Side-chain changes in an antibody Fv against a Lysobacter DUF952 protein

The target is a DUF952 domain-containing protein from Lysobacter.

Target sequence: MSSIDRDAAPEHGAATVSGADERKPAARAEFAGTHPRPDTIFHFATPADWQRAQASGAYAPDGWTREGFVHCATLAQLDGVIERHQRGRGALLRLSIDAAALGAALRYDWSERSGDYFPHVYAPIPLDAVRAVEPFAAPP

Starting Fv, numbered sequentially along each chain: VH: QVQLVQSGAEVKKPGASVKVSCKASGYTFTDYIMHWVRQAPGQGLEWMGYILANLGFVKYNEKFRGKATMTSDTSASTAYMELSSLRSDDTAVYYCARDSKTSPAFEYWGQGTTVTVSS VL: DIVMTQSPSTLSASVGDRVTITCKASQDVEYRVAWYQQKPGKAPKLLISDATNLESGVPSRFSGSGSGTEFTLTISSLQPDDFATYFCQQDHSMPWTFGQGTKLEIK

Computed backbone of the complex, before any changes:
């Protein structure tokens, strides 16, 4: 079961962002310097992945190790993530995660497809960094 | 001024172990990821893995799982890498390297530790 | 694993030349490429991050370009201090991987 966050996942169907010149990392670096870093970030977990985290003490979706990070989103990004990536996933759990507790594991990475920086967590998320777990019914 | 200072060169026989240290200064040790990279003589660079000291988490390149063990001592601002069951093809320079908060690229490097394994 | 292939393996050039080093990725890595310079007996030094972002303190004669699977490092007017080995590295997918290196030698 993959994470909710395909927006920063491997899909850089390059056509998403400016579309003009894929060689604009300087512009994205300048954009990164102005991006807010909220205290809380979010992740949609399957119940099975969340149950596995209870036994191990830290959460990561099954298969996360291919990319090496857990996909998360800010509050402002949730509607887009739900629309693009969560449809048809059934009953999920929305995790509210304390960004400060993640320290160096938390990095904001550029998503060419979305034209925005998304929070990625480069380790399993300790359960004590999870502030809340809320049922979420994914839209069909 | 960020500095990464590694332990000195080591000469070992096959089957032995070695532990390389990397002492960090000039920044808060737990705020950054520490990586290890090796370079065999006359060869390119290989990423070995990293440690997140604030979470006690280690990610290995699978090629080095079981060969390398990465640890840290947060109170000493020091990362360690132990290589076990040494073979002659473990002969290399081993670097610690720190990323930045804004880029995964390796902004700061230790001076390197030469490990020579010979019979 | 994503293979990064550099060309040429060795490049001979004179002071003042414009040189270009190429790096090809076996899969799309978007813009997630860094370039390093290494002199004998020294650690690598980061020159370029994110394909085109010149690191602080690196001379402006260095530049990077490319996205997807093909990347270049260009030195616009070669100086004596630039004779070294250059490595590209992708940081798109783990394990992170380096190119095999390009040795830039005095002609």

All structures and outcomes described here come from computation, not from experiment.

Variant 1. Light-chain Met94Asn puts a short amide in CDR-L3, where methionine rests against target Gly68. When this change is applied, binding is predicted to weaken relative to the starting design, which remains the reference. Asparagine still lies against Gly68, so the contacts alone do not explain the loss. A polar group may be more costly than methionine to shield from water here.

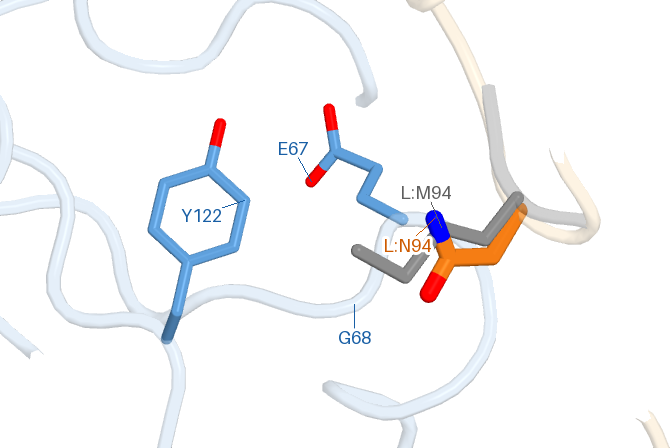
Light-chain Met94Asn near target Glu67, Gly68 and Tyr122, with the old side chain in gray, the new one in orange and target residues in blue. Dashes in these pictures mark polar contacts in a single prediction; a bond that most other predictions lack is treated as absent in the text.

Variant 2. Light-chain Tyr31Phe + Met94Phe alters CDR-L1 and CDR-L3. Tyr31 lies against target Arg28, Trp110 and Glu112 and hydrogen-bonds to the Trp110 backbone, while Met94 meets target Gly68. Given this pair, the model expects improved binding, and the variant becomes the reference. The pose shifts: Phe31 keeps only its packing against Trp110, whereas Phe94 reaches target Glu67, Gly68 and Tyr122. Broader packing at position 94 may outweigh the lost hydrogen bond, but neither change can be credited alone.

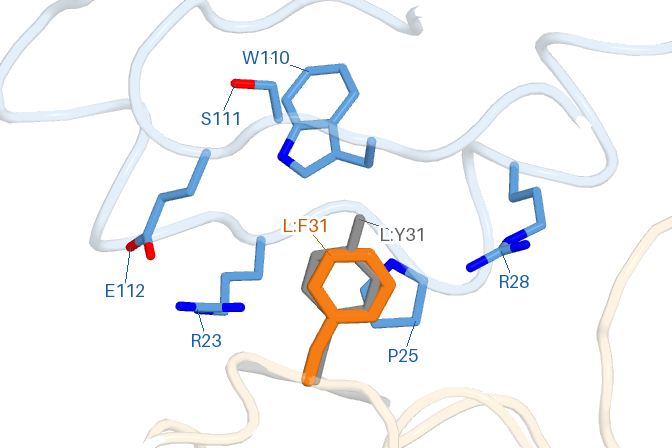
Light-chain Tyr31Phe near target Arg28, Trp110 and Glu112.

Variant 3. Light-chain Phe94Tyr adds a hydroxyl to the ring that touches target Glu67, Gly68 and Tyr122. With this change, the modelled Fv appears to bind far less tightly, so phenylalanine stays. Tyrosine keeps Glu67 and Gly68 but loses Tyr122, and a new contact between heavy-chain Leu55 and target Pro126 does not compensate. As with asparagine, the site seems to accommodate a polar group poorly.

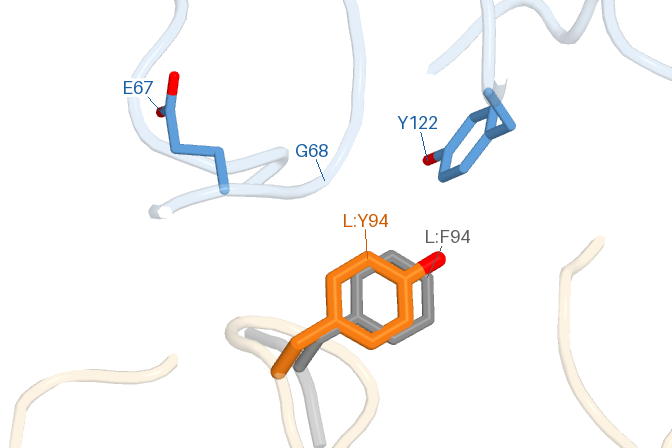
Light-chain Phe94Tyr beside target Glu67, Gly68 and Tyr122.

Variant 4. Heavy-chain Leu52Ile moves the branch point of a CDR-H2 side chain that sits against target Ala104 and Ala105. By the calculation, the change appears to boost binding greatly, and it is carried into the reference. In a shifted pose, isoleucine touches both alanines and target Tyr122. Heavy-chain Asn54 gains a hydrogen bond to the Ala104 backbone, heavy-chain Leu55 meets target Pro126, and light-chain Phe31 meets target Arg28, although light-chain Phe94 leaves target Glu67. Branching at the beta carbon, next to the backbone, may seat the whole loop better.

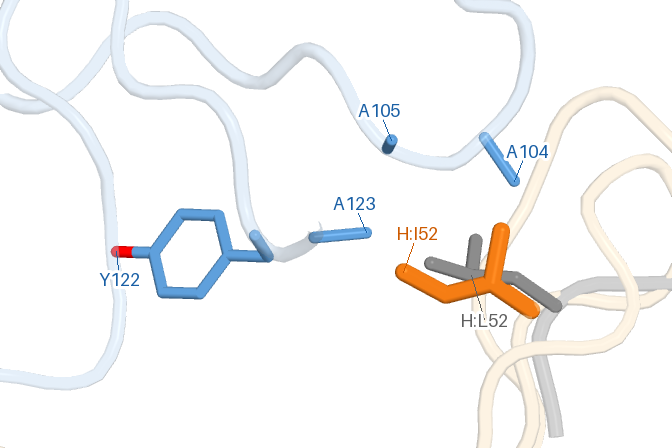
Heavy-chain Leu52Ile among target Ala104, Ala105, Tyr122 and Ala123.

Variant 5. Heavy-chain Ser103Glu introduces a negative charge in CDR-H3, where serine only grazes target Arg107. The change probably makes little difference to predicted binding and is not kept. Glutamate brushes target Arg28 and Arg107 without forming a salt bridge. Light-chain Phe31 trades Arg28 for target Pro25, and like charges approach: light-chain Glu30 to target Glu112, and light-chain Arg32 to target Arg28. Merely placing an acid near arginines seems insufficient.

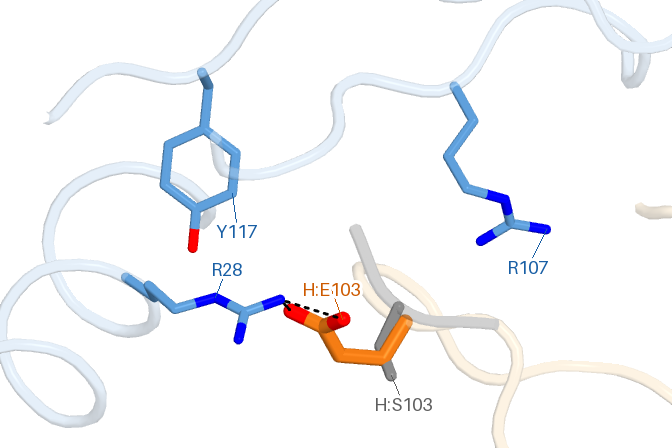
Heavy-chain Ser103Glu near target Arg28, Arg107 and Tyr117.

Variant 6. Heavy-chain Tyr50Ala shortens a CDR-H2 side chain that hydrogen-bonds to the backbone of target Tyr122. The prediction amounts to a large setback, and the reference stands. Alanine makes no lasting contact, and light-chain Asp50 also loses a backbone hydrogen bond with target Arg28. The tyrosine probably serves as an anchor, its rigid ring holding the hydroxyl at a distance that a methyl group cannot span.

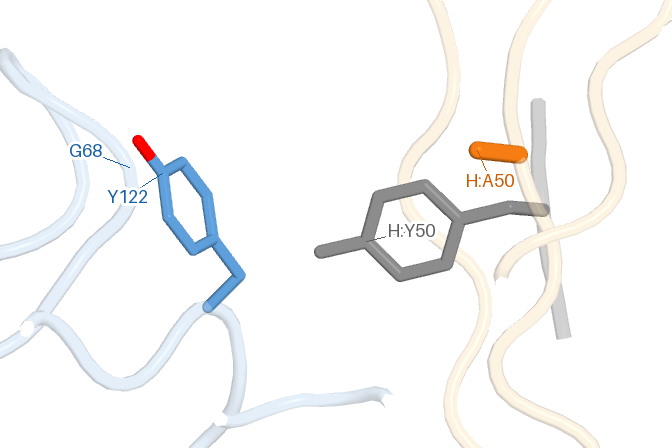
Heavy-chain Tyr50Ala beside target Gly68 and Tyr122.

Variant 7. Heavy-chain Phe57Arg exchanges a CDR-H2 ring for a flexible cation at a site formed by target Trp64, Ala123 and Pro124. When the change is applied, computed binding weakens sharply, and phenylalanine is retained. The Fv can no longer be placed reliably on the target, so no new contacts can be described. This nonpolar patch presumably suits an aromatic ring and offers little to offset burying a charge.

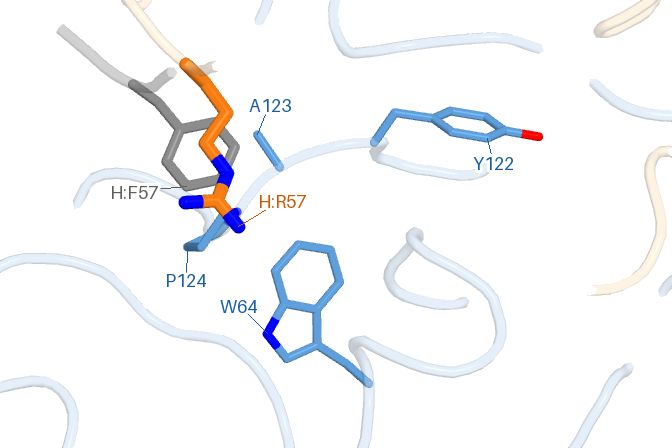
Heavy-chain Phe57Arg with target Trp64, Tyr122, Ala123 and Pro124.

Variant 8. Light-chain Arg32Ser removes a CDR-L1 charge that pairs with target Asp109 in the starting design but has no stable partner in the reference. Given this change, the model expects essentially unaltered binding, and arginine stays. Serine skims target Arg6. Heavy-chain Pro104 and light-chain Asn53 gain contact with target Arg28 and Ala27, respectively, while light-chain Phe31 leaves target Arg28 and Trp110, and heavy-chain Asn54 loses its bond to target Ala104. These gains and losses may cancel.

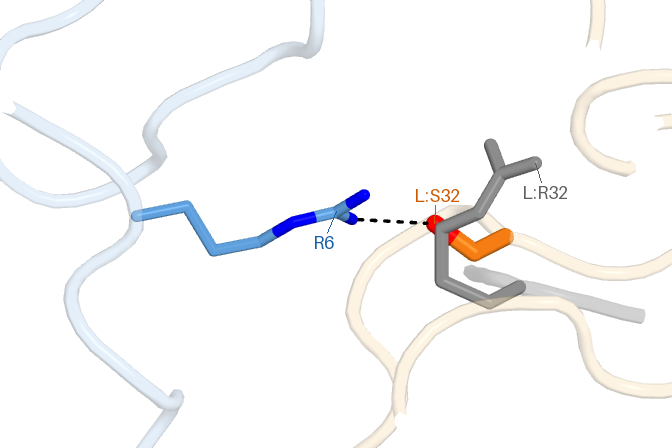
Light-chain Arg32Ser beside target Arg6.

Variant 9. Heavy-chain Asn54Asp turns an amide into a carboxylate in CDR-H2, where asparagine hydrogen-bonds to the backbone of target Leu102 and Ala104. With aspartate, the Fv is predicted to bind less tightly, and the change is dropped. Both bonds disappear, leaving only glancing contact with target Leu102, Gly103 and Ala104. The likely reason is that asparagine can donate hydrogen bonds to backbone carbonyls, which ionized aspartate cannot do despite its similar shape.

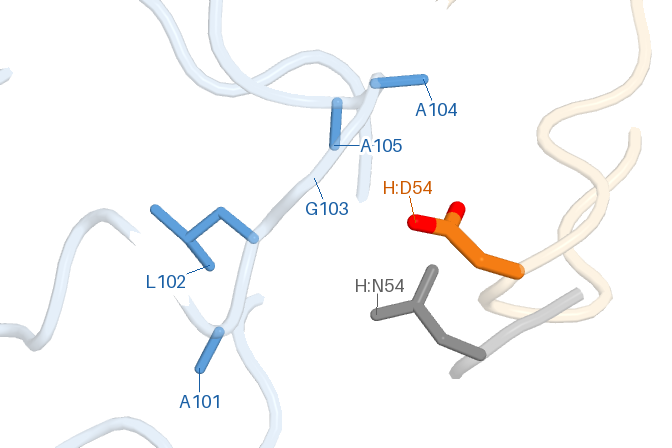
Heavy-chain Asn54Asp along the target stretch from Ala101 to Ala105.

Variant 10. Heavy-chain Tyr32Leu + Leu55Phe changes a CDR-H1 residue in faint contact with target Ala104 and a CDR-H2 residue resting on target Pro126. In the model, the pair appears to compromise binding, and neither change is kept. Leu32 remains marginal, while Phe55 spreads across target Leu102, Ala105, Ala123 and Pro126. However, light-chain Phe31 and Asp50 lose their interactions with target Arg28. Extra local packing may come at the expense of fit elsewhere, though either change could be responsible.

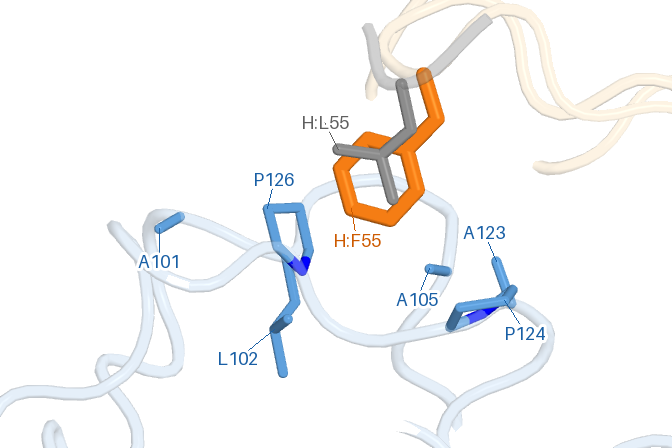
Heavy-chain Leu55Phe near target Leu102, Ala105, Ala123 and Pro126.

Variant 11. Heavy-chain Thr30Ile + Leu55Arg again replaces the leucine on target Pro126, along with a CDR-H1 threonine whose backbone hydrogen-bonds to that of target Ala104. The pair probably impairs binding, as modelled, so the reference is unchanged. Arg55 keeps Pro126 and forms a salt bridge with target Asp128, but the pose shifts and Ile30 only grazes Ala104. Heavy-chain Asn54 loses its bond to Ala104, and light-chain Phe31 leaves target Arg28 and Trp110. The new ion pair apparently cannot repay these losses, which cannot be assigned to one change.

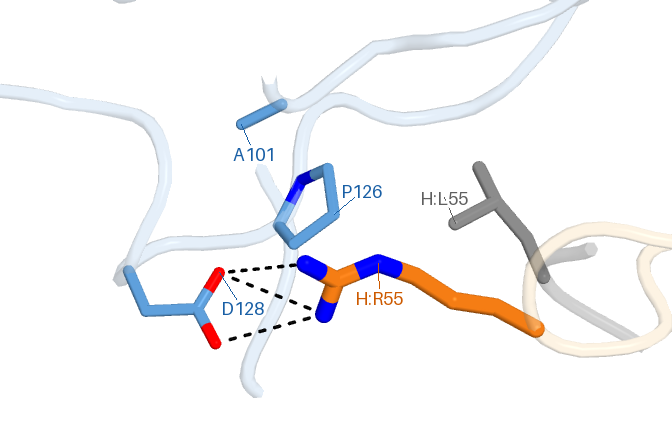
Heavy-chain Leu55Arg near target Ala101, Pro126 and Asp128, with the old binder laid onto the new pose.

Variant 12. Heavy-chain Pro104His places an imidazole in CDR-H3, where proline lies against target Arg107. The predicted result is an improvement, and this variant becomes the reference. Histidine keeps Arg107, packs against target Tyr122, and hydrogen-bonds to both Tyr122 and target Asp109. Heavy-chain Ser100 gains a backbone hydrogen bond with Arg107, and light-chain His92 meets target Ile4. A flat ring that can donate and accept hydrogen bonds seems well matched to this partly polar site, and removing proline may also let the loop adjust.

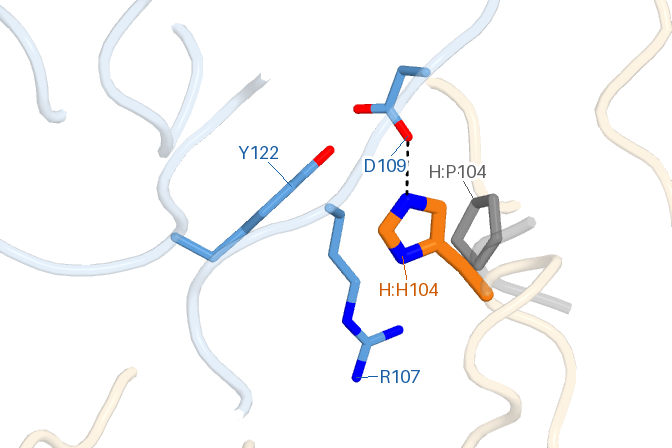
Heavy-chain Pro104His among target Arg107, Asp109 and Tyr122.

Variant 13. Heavy-chain Ile52Val trims one carbon from the side chain touching target Ala104, Ala105 and Tyr122. When the change is applied, predicted binding persists about unchanged, and isoleucine stays. Valine packs against Ala105 alone, so direct contact with Ala104 and Tyr122 seems dispensable here. Valine and isoleucine share the beta branch that leucine lacks, which supports the inference that shape near the backbone matters more than reach.

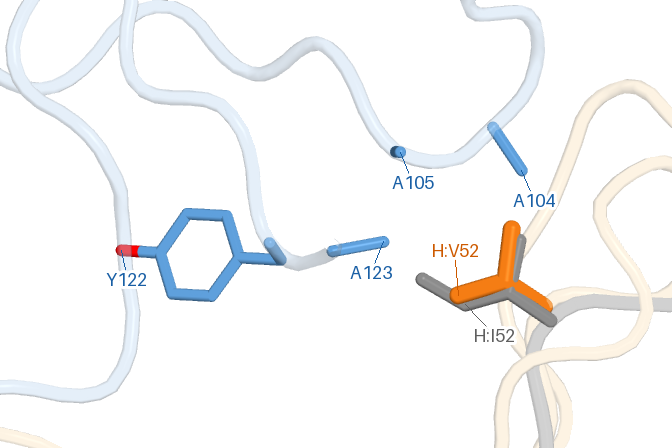
Heavy-chain Ile52Val among target Ala104, Ala105, Tyr122 and Ala123.

Variant 14. Heavy-chain Asp31Tyr + Asp99Tyr replaces two acids with aromatic residues. Asp31 in CDR-H1 scarcely reaches target Ala104, while Asp99 in CDR-H3 forms a salt bridge with target Arg107. Given both changes, the model expects greatly diminished binding, and the acids are retained. No dependable pose emerges. Replacing the charge partner of Arg107 with a bulky ring is a plausible cause, but its effect is not separated from that of Asp31Tyr.

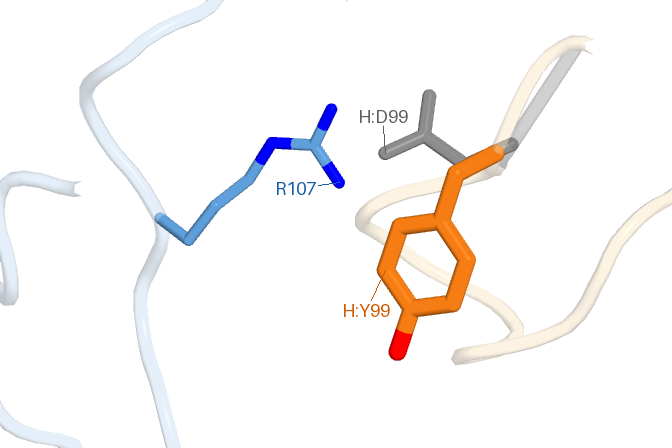
Heavy-chain Asp99Tyr beside target Arg107, with the variant laid onto the reference pose.

Variant 15. Heavy-chain Ile52Trp + light-chain Phe94Ser enlarges one side chain and shrinks another. The isoleucine touches target Ala104, Ala105 and Tyr122, and the phenylalanine touches target Gly68 and Tyr122. With this pair, the Fv is expected to bind far less tightly, and the reference stands. The modelled complex is too uncertain to show contacts. Tryptophan may overfill a snug site, serine may leave a nonpolar one empty, or both may contribute.

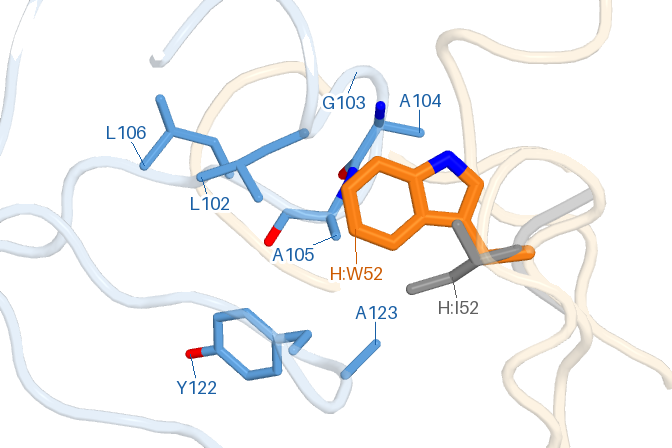
Heavy-chain Ile52Trp near target Ala104, Ala105 and Tyr122, with the variant laid onto the reference pose.

Variant 16. Light-chain Asp28Thr removes a charge from CDR-L1, where aspartate brushes target Ser2 and Ser18. By the calculation, the change appears neutral and is not adopted. Threonine has no persistent contact. Light-chain Arg32 is no longer close to the like charge of target Arg6, but light-chain His92 loses its packing against target Ile4 and its backbone hydrogen bond with Arg6. Relief of repulsion may balance the lost contacts.

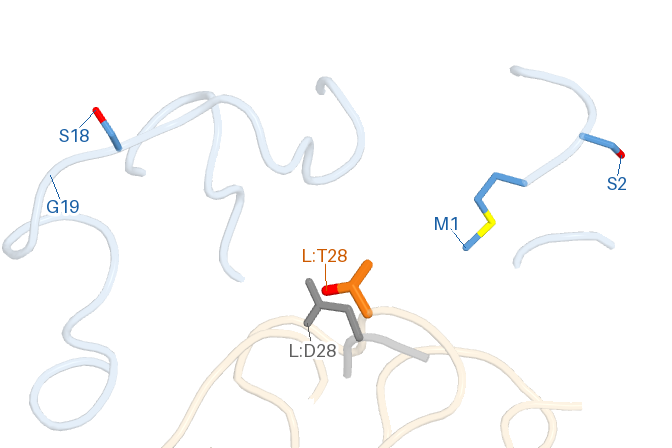
Light-chain Asp28Thr near target Met1, Ser2, Ser18 and Gly19.

The best design of the series is variant 12, which carries light-chain Tyr31Phe + Met94Phe and heavy-chain Leu52Ile + Pro104His. Its predicted binding is far better than that of the starting design, and its interface is modelled with confidence.

Its sequence: VH: QVQLVQSGAEVKKPGASVKVSCKASGYTFTDYIMHWVRQAPGQGLEWMGYIIANLGFVKYNEKFRGKATMTSDTSASTAYMELSSLRSDDTAVYYCARDSKTSHAFEYWGQGTTVTVSS VL: DIVMTQSPSTLSASVGDRVTITCKASQDVEFRVAWYQQKPGKAPKLLISDATNLESGVPSRFSGSGSGTEFTLTISSLQPDDFATYFCQQDHSFPWTFGQGTKLEIK

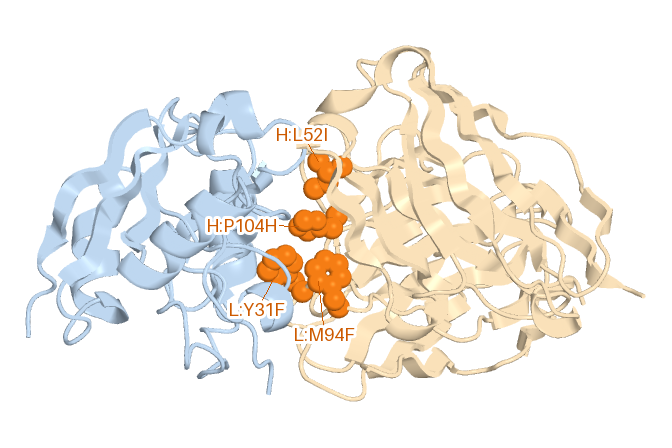
The whole final complex, with the target in pale blue, the binder in pale orange and the side chains that differ from the start as orange spheres.

Against this target, the predictions favor an interface built around CDR-H2. Heavy-chain position 50 calls for a tyrosine reaching the backbone of target Tyr122, and position 52 for a compact, beta-branched residue, isoleucine or valine, against target Ala105. Heavy-chain position 54 prefers a neutral hydrogen-bond donor facing the backbone of target Leu102, and position 57 a nonpolar ring against target Trp64, Ala123 and Pro124. Leucine serves at heavy-chain position 55, although its alternatives are tested only in pairs.

In CDR-H3, the favored arrangement surrounds target Arg107: heavy-chain Asp99 supplies the opposite charge, while heavy-chain His104 packs alongside and bonds to target Asp109 and Tyr122. Phenylalanines are favored together at light-chain positions 31 and 94, facing target Trp110 and the target patch at Gly68 and Tyr122, respectively. Heavy-chain position 103 and light-chain positions 28 and 32 tolerate the changes tried.

The predictions argue against polar groups at light-chain position 94, and against truncation at heavy-chain position 50, an acid at 54 or a cation at 57. Paired changes also suggest caution with bulky rings at heavy-chain positions 52 and 99. Extra packing or a new salt bridge should be judged by what happens to the rest of the interface.